# Mutating a nanobody against a carbonic anhydrase

The target was a carbonic anhydrase from the Parcubacteria group.

Target sequence: MKKHTCKNFIIHCIDFRFQKAHEELISKLGINYGDFDRVAVAGGAGNFEQLRTHAEISNRLHDTDTVILTIHEDCGAGAKKEDFTKAKEIANEFFSQVKLVHINLDGSIEEL

Starting nanobody: QVQLQESGGGSVQPGGSLTLSCAASGYDSDIKSMGWFRQAPGKENEGVAAIRTKDDSTTYADSVKGRFTISRDNAKDTVYLRMNSLKPEDTAIYYCASLKARAIRPRYVDYWGQGTQVTVSS

Structure prediction before any mutation:
């Protein structure tokens, strides 16, 4: 059976306050419906266990090769900008292109 | 199911060369890289080199960079490890492996070969 594929894997936090910002990020990056996997987990990219699990699945099953790692300001699960260092290490085990994105409380999007 | 069979091992003098081959049979669309690991007596398994199935990009352990070259044939069913400037510390059992990741880590191996011995001694 032929694989179903897409280019991008996106991981972000479950925090309801950032739903609009996540929509704006996908549009800003030019990513269309059908061209990304999406995972929402507590802490987003700072949730290293879930990042590794879903990165492996997304890359293996859907041949994704670009990941968008997001962490937002005021994360109740404790994710912080410093977590991008380890998140990027994990992502590089699977993906050749890694984008780091921090989302502020006012909804502004900072690509690092 | 995928089966991997190594060949080309043997004994050489320091500074010599060997080329290992790994014939793959079967198919698994989940394979992202093919590579080589080695295990010397009393040591842990070490990733040596890998080549991505998607774009043939390569990764090497620091200990072999510049001396070893991984490649695939045009049919993409055989992977080679050309080993030049061999040293006694390269003595190990070499295992062909298929991986579900870019990284050359045992945790990402799906299928292992049986191993082929490389001995470098005067």
């Amino acid at each position: 059976m032929k694989k179903h594929t897409c280019k991008n894997f996106i991981i972000h936090c479950i925090d309801f306050r950032f739903q609009k910002a996540h929509e704006e990020l996908i549009s800003k990056l030019g990513i269309n419906y059908g061209d990304f996997d999406r995972v929402a987990v507590a802490g987003g990219a700072g949730n290293f266990e879930q990042l590794r699990t879903h990165a492996e699945i997304s890359n293996r099953l859907h041949d994704t090769d670009t990941v968008i790692l997001t962490i937002h300001e005021d994360c109740g699960a404790g994710a912080k900008k410093e977590d991008f260092t380890k998140a990027k290490e994990i992502a590089n085990e699977f993906f050749s292109q890694v984008k780091l994105v921090h989302i502020n409380l006012d909804g502004s999007i900072e690509e690092l | 199911q995928v089966q991997l069979q190594e060949s080309g091992g043997g004994s050489v003098q320091p500074g010599g060369s060997l080329t290992l081959s790994c014939a793959a049979s079967g198919y698994d669309s989940d394979i992202k890289s093919m590579g080589w690991f080695r295990q010397a007596p009393g040591k842990e398994n070490e990733g040596v080199a890998a080549i991505r199935t998607k774009d043939d990009s390569t990764t090497y352990a620091d200990s072999v960079k510049g001396r070893f070259t991984i490649s695939r044939d045009n049919a993409k069913d055989t992977v080679y490890l050309r080993m030049n400037s061999l040293k006694p510390e390269d003595t190990a059992i070499y295992y062909c492996a298929s991986l579900k990741a870019r990284a050359i880590r045992p945790r990402y191996v799906d299928y292992w070969g049986q191993g082929t011995q490389v001995t470098v001694s005067s």

The site comprised helical target residues R52, E56, N59, R60, L61, N92, E93 and F94, and loop residues K3, D63, D65, F95 and S96. Both chains are numbered sequentially, without an antibody numbering scheme.

All structures and binding effects here were computed, not measured. Each candidate was made from, and compared with, the best design so far, called the parent sequence. Mutated positions always belong to the nanobody.

## The CDR1 and CDR3 contacts

The first candidate changed K to F at position 100 in CDR3, where lysine lay against target E56. The prediction was essentially unchanged. Phenylalanine reached target R60 as well, but the added contact brought no evident benefit.

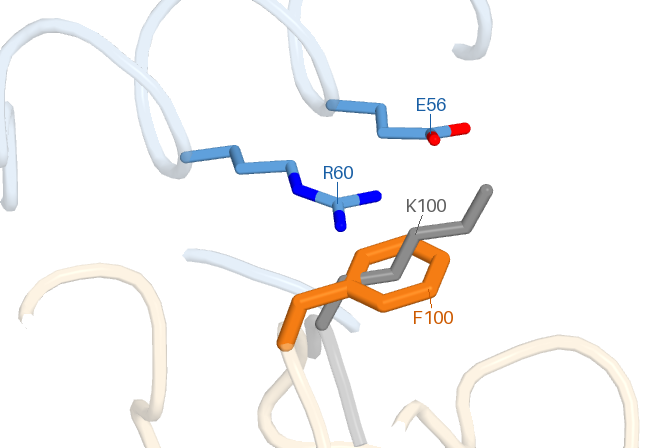
K to F at position 100 beside target E56 and R60, with the old side chain gray, the new one orange and target residues blue. Dashes in these pictures mark polar contacts in a single prediction; the text goes by what most predictions agree on, which may be fewer bonds.

In CDR1, K32 formed a salt bridge with target D63 and hydrogen bonds to the backbone of target N59 and R60. With K to H at position 32, the candidate ranked far lower, and no reliable complex was modelled. Histidine, shorter and mostly uncharged, probably could not sustain these interactions.

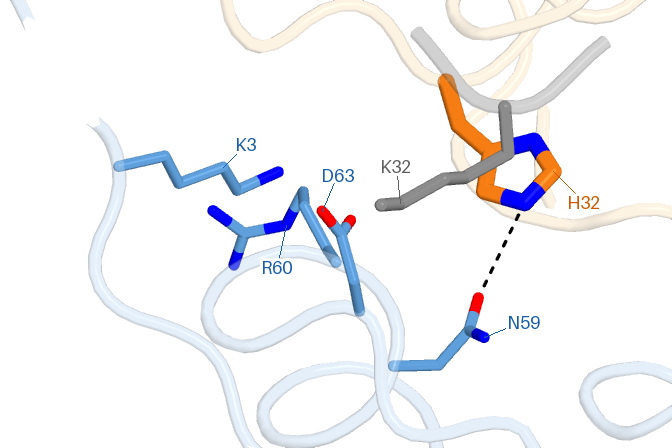
K to H at position 32, with target K3, N59, R60 and D63.

R to S at position 105 replaced an arginine that paired with target E93 but sat near the positive target R52. The ranking hardly moved. Serine made no lasting contact, so the lost attraction and relieved repulsion may have cancelled.

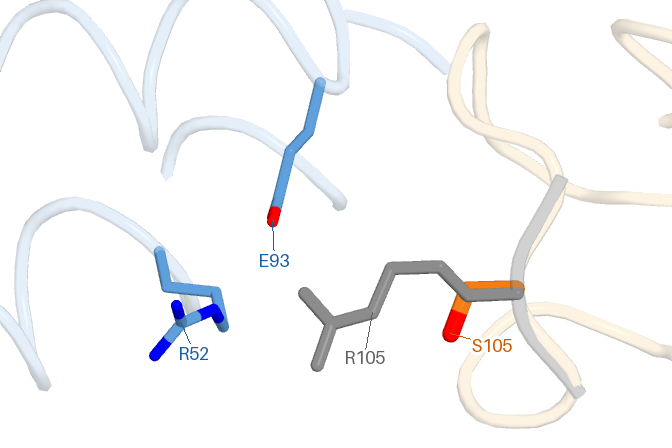
R to S at position 105, with target R52 and E93.

Another candidate combined K to F at position 100, beside target E56, with A to L at position 101, where alanine touched target F94. It came out far behind in the prediction, without a dependable binding geometry. Since F100 alone had been neutral, leucine was the likely cause, perhaps through crowding.

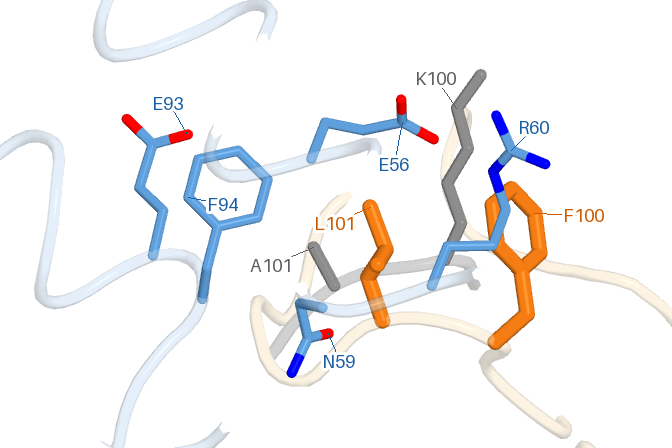
A to L at position 101 and K to F at position 100, with target E56, N59, R60, E93 and F94.

D to T at position 30 accompanied Y to V at position 108. Aspartate had paired with target R60; tyrosine had hydrogen-bonded to target R52 and E93 and rested against F94. The predicted effect was strongly negative, leaving the placement uncertain. Either substitution could have been responsible.

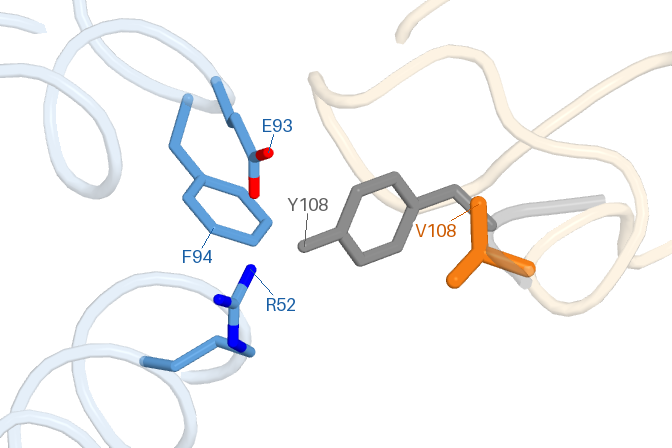
Y to V at position 108, laid onto the parent's pose, with target R52, E93 and F94.

K to I at position 100 again replaced the lysine beside target E56. This candidate ranked higher and became the parent sequence. Isoleucine touched both E56 and R60 of the target. Phenylalanine had done so too, suggesting that the compact, branched shape mattered more than simply reaching R60.

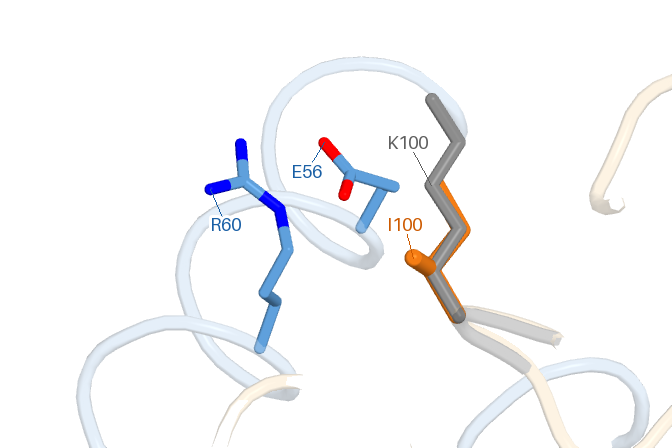
K to I at position 100, with target E56 and R60.

R to D at positions 105 and 107 reversed two charges near target R52, the former also paired with target E93. The change was expected to hurt. Neither aspartate held a contact, and repulsion from E93 may have outweighed any attraction to R52.

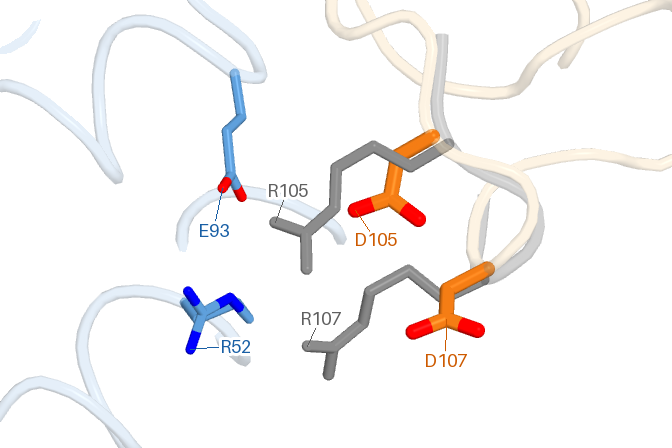
R to D at positions 105 and 107, with target R52 and E93.

D to E at position 30 lengthened the acid paired with target R60. The candidate came out level in the prediction. Glutamate kept the salt bridge, apparently sufficient even though nanobody S29 lost its hydrogen bond to target K3.

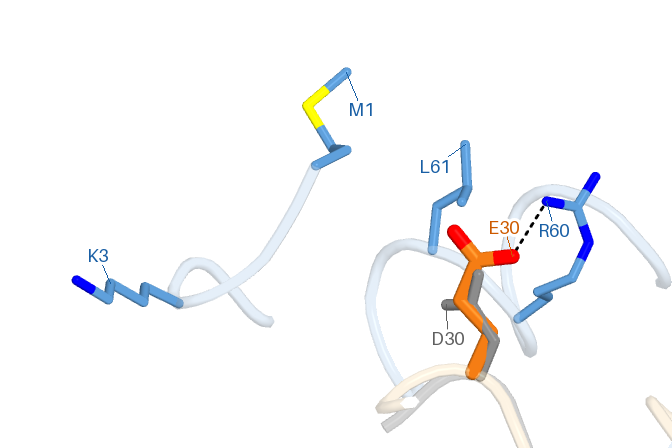
D to E at position 30, with target M1, K3, R60 and L61.

## Around target E93 and F94

Y to L at position 108 removed the ring and hydroxyl that engaged target R52, E93 and F94. This was expected to be a weaker binder. Leucine touched only E93, and nanobody D30 lost its salt bridge to target R60, suggesting that tyrosine helped seat the wider interface.

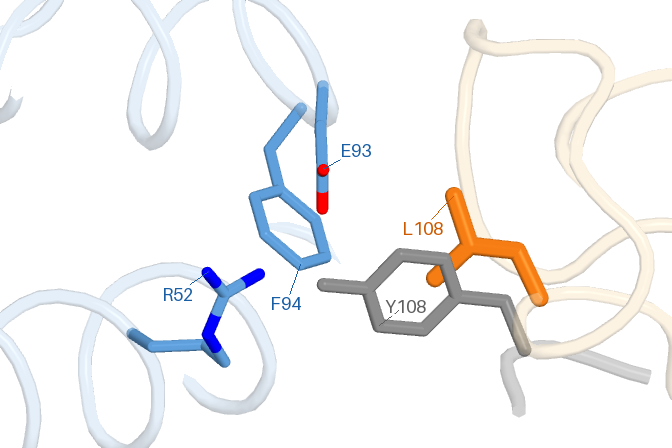
Y to L at position 108, with target R52, E93 and F94.

R to K at position 105 exchanged the basic residue lying between target E93 and R52. It came out ahead in the prediction, and K105 joined I100 in the parent sequence. Lysine kept the E93 salt bridge without approaching target R52, plausibly preserving the attraction that serine had lost while easing repulsion.

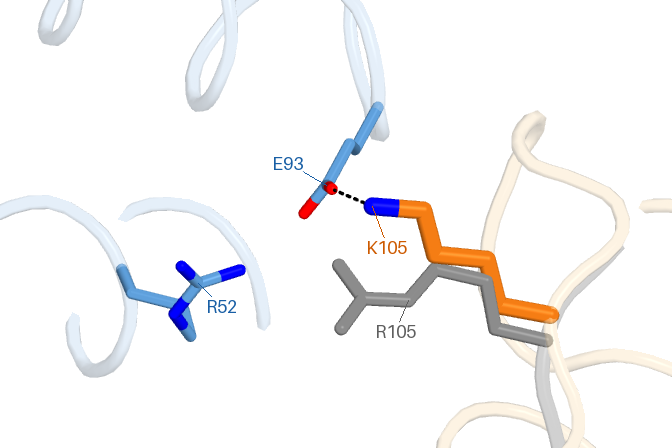
R to K at position 105, with target R52 and E93.

R102 stretched along target E93 through S96 and hydrogen-bonded to the backbone of target N92. For R to L at position 102, the predicted effect was negative. Leucine retained only its E93 contacts, including a backbone hydrogen bond. New CDR2 contacts apparently could not offset this and CDR1's loosened hold on target R60.

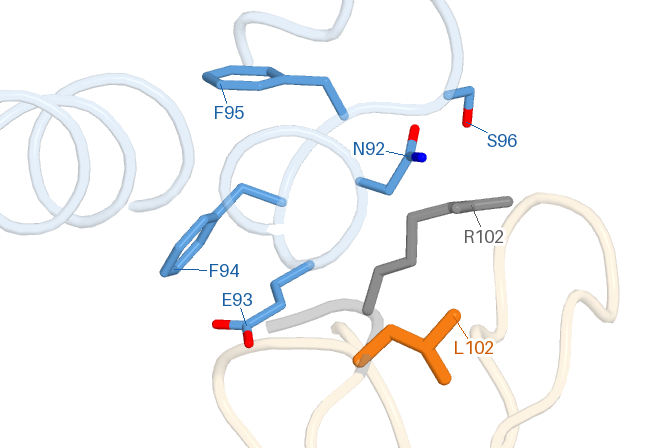
R to L at position 102, with target N92, E93, F94, F95 and S96.

## Across the CDR loops

K to N at position 32 came with Y to S at position 108, replacing partners of target D63 and of target E93 and F94, respectively. The candidate ranked much lower and could not be placed reliably. Both positions had been sensitive individually, so both shorter side chains may have contributed.

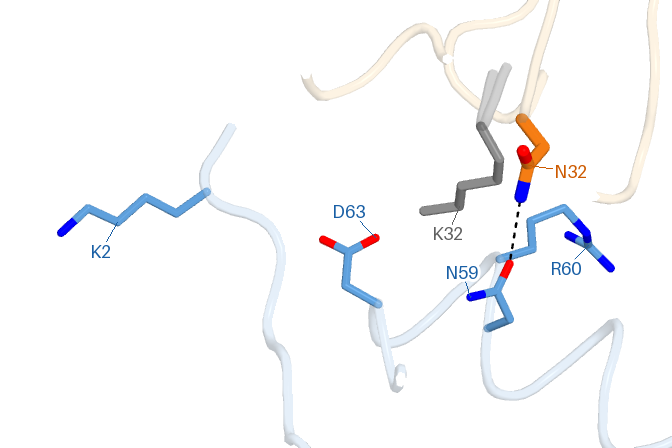
K to N at position 32, with target K2, N59, R60 and D63.

A to G at position 101 and R to G at position 102 removed side chains that touched target F94 and its neighbours. This pair was expected to hurt severely, and no convincing complex emerged. Besides losing contact surface, adjacent glycines could have made CDR3 too flexible.

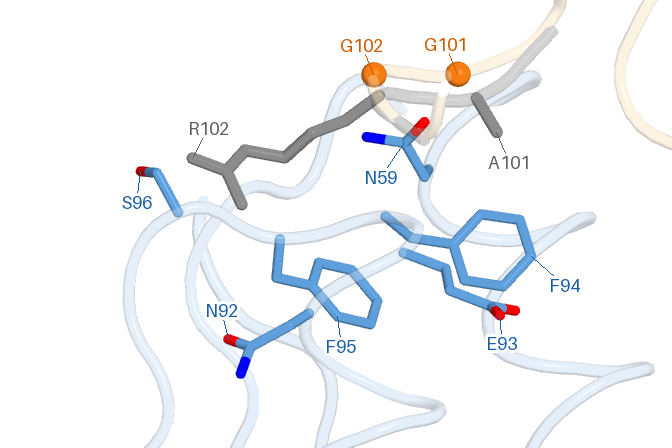
A to G at position 101 and R to G at position 102, laid onto the parent's pose, with target N59, N92, E93, F94, F95 and S96.

D to G at position 30 and Y to Q at position 108 altered the partners of target R60 and of target R52, E93 and F94. The candidate fell far behind in the prediction, its orientation unresolved. Losing the acid and the ring together probably weakened separate anchors.

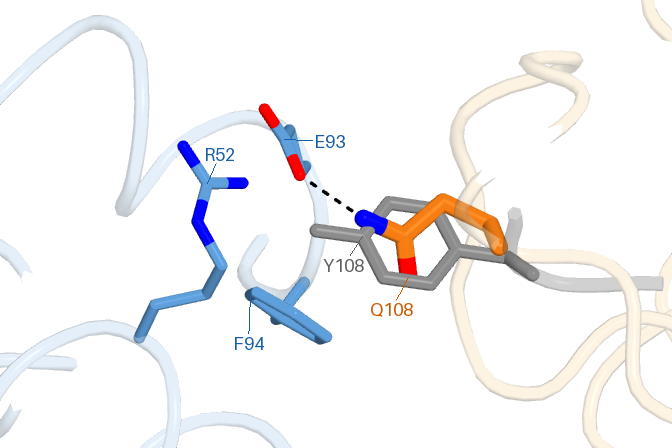
Y to Q at position 108, with target R52, E93 and F94.

I to N at position 100 put a polar residue where isoleucine met target E56 and R60. It ranked lower. Asparagine only grazed the surface, and nanobody D30 switched from target R60 to K3. The smaller amide probably filled this space less well.

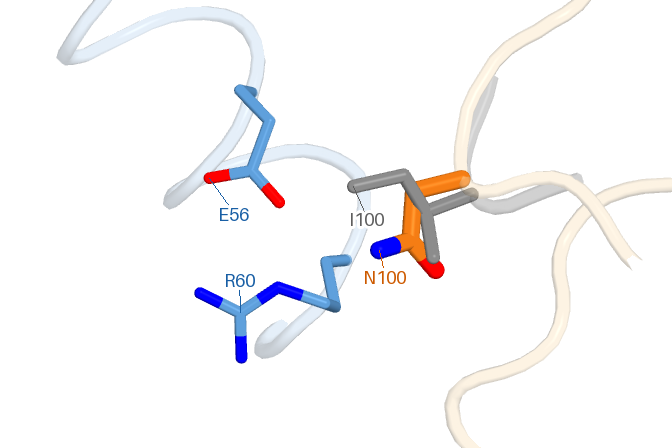
I to N at position 100, with target E56 and R60.

P to L at position 106 and D to S at position 110 changed CDR3 residues with no persistent target contact. The result was expected to be a stronger binder, and both mutations entered the parent sequence. Neither new residue engaged the target steadily, and nanobody K32 lost its hydrogen bond to target N59, so contacts did not explain the gain.

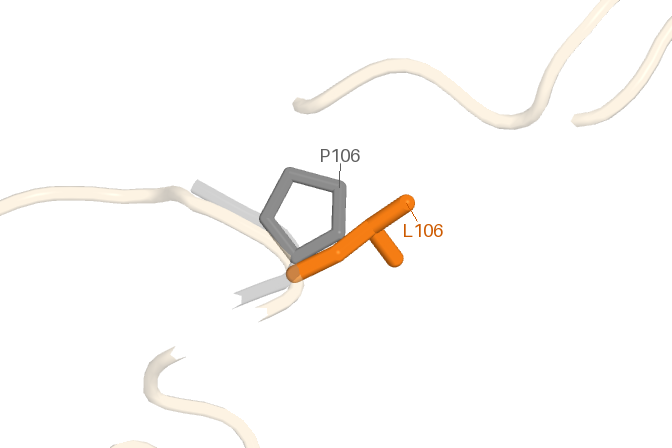
P to L at position 106, with no target residue close enough to draw.

D to S at position 30 was paired with A to L at position 101, replacing residues that met target R60 and F94, respectively. The predicted effect was sharply negative, with no trustworthy binding arrangement. Charge loss and crowding were both plausible causes.

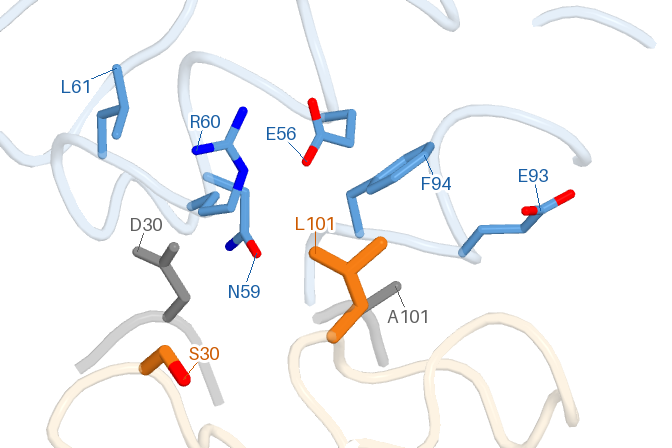
A to L at position 101 and D to S at position 30, with target E56, N59, R60, L61, E93 and F94.

K to Y at position 105 and Y to N at position 108 changed two partners of target E93, the latter also touching F94. This candidate came out behind in the prediction. Y105 touched E93 without a salt bridge, while N108 kept a hydrogen bond but lost F94. A new salt bridge from nanobody R107 to E93 apparently did not compensate.

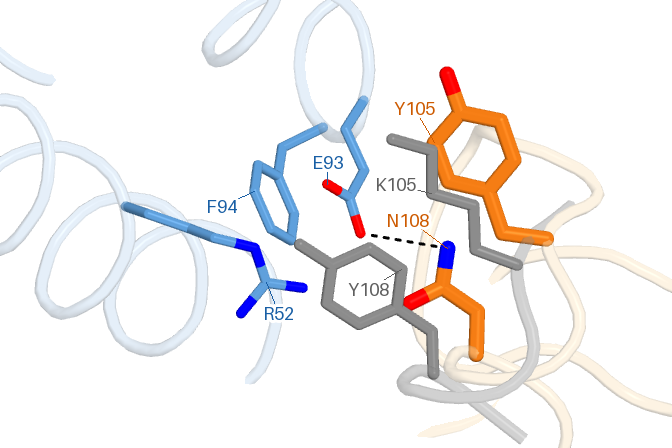
K to Y at position 105 and Y to N at position 108, with target R52, E93 and F94.

## The interface as a whole

The best design carried I100, K105, L106 and S110. It ranked far higher than the start, with moderate confidence in its predicted interface.

Final nanobody: QVQLQESGGGSVQPGGSLTLSCAASGYDSDIKSMGWFRQAPGKENEGVAAIRTKDDSTTYADSVKGRFTISRDNAKDTVYLRMNSLKPEDTAIYYCASLIARAIKLRYVSYWGQGTQVTVSS

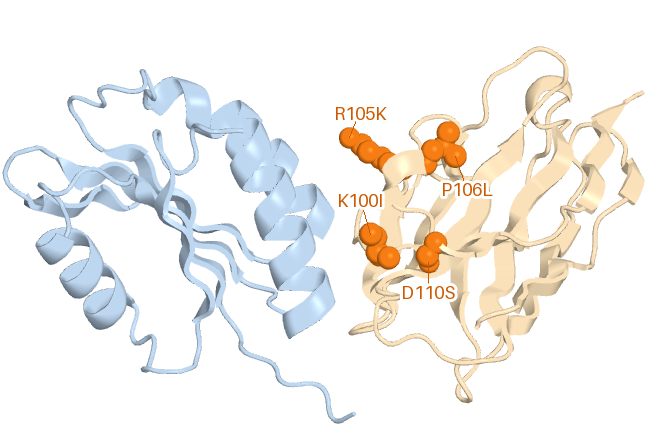
The final complex, with the target pale blue, the nanobody pale orange and mutated side chains as orange spheres.

In CDR1, the predictions favored an acid at position 30, facing target R60, and lysine at 32, reaching target D63 and the R60 backbone. In CDR3, they favored branched, nonpolar isoleucine at 100 against target E56 and R60, small alanine at 101 beside F94, and long arginine at 102 along N92 to F95. Lysine at 105 suited target E93, as did tyrosine at 108, which also covered F94. L106 and S110 were favored as a pair, for reasons unknown.

The predictions argued against shortening the side chains at 32, 102 or 108, placing a small polar residue at 100, or making both 105 and 107 acidic. Removing the acid at 30 or enlarging 101 also looked unfavorable, although those changes were tested only alongside other mutations.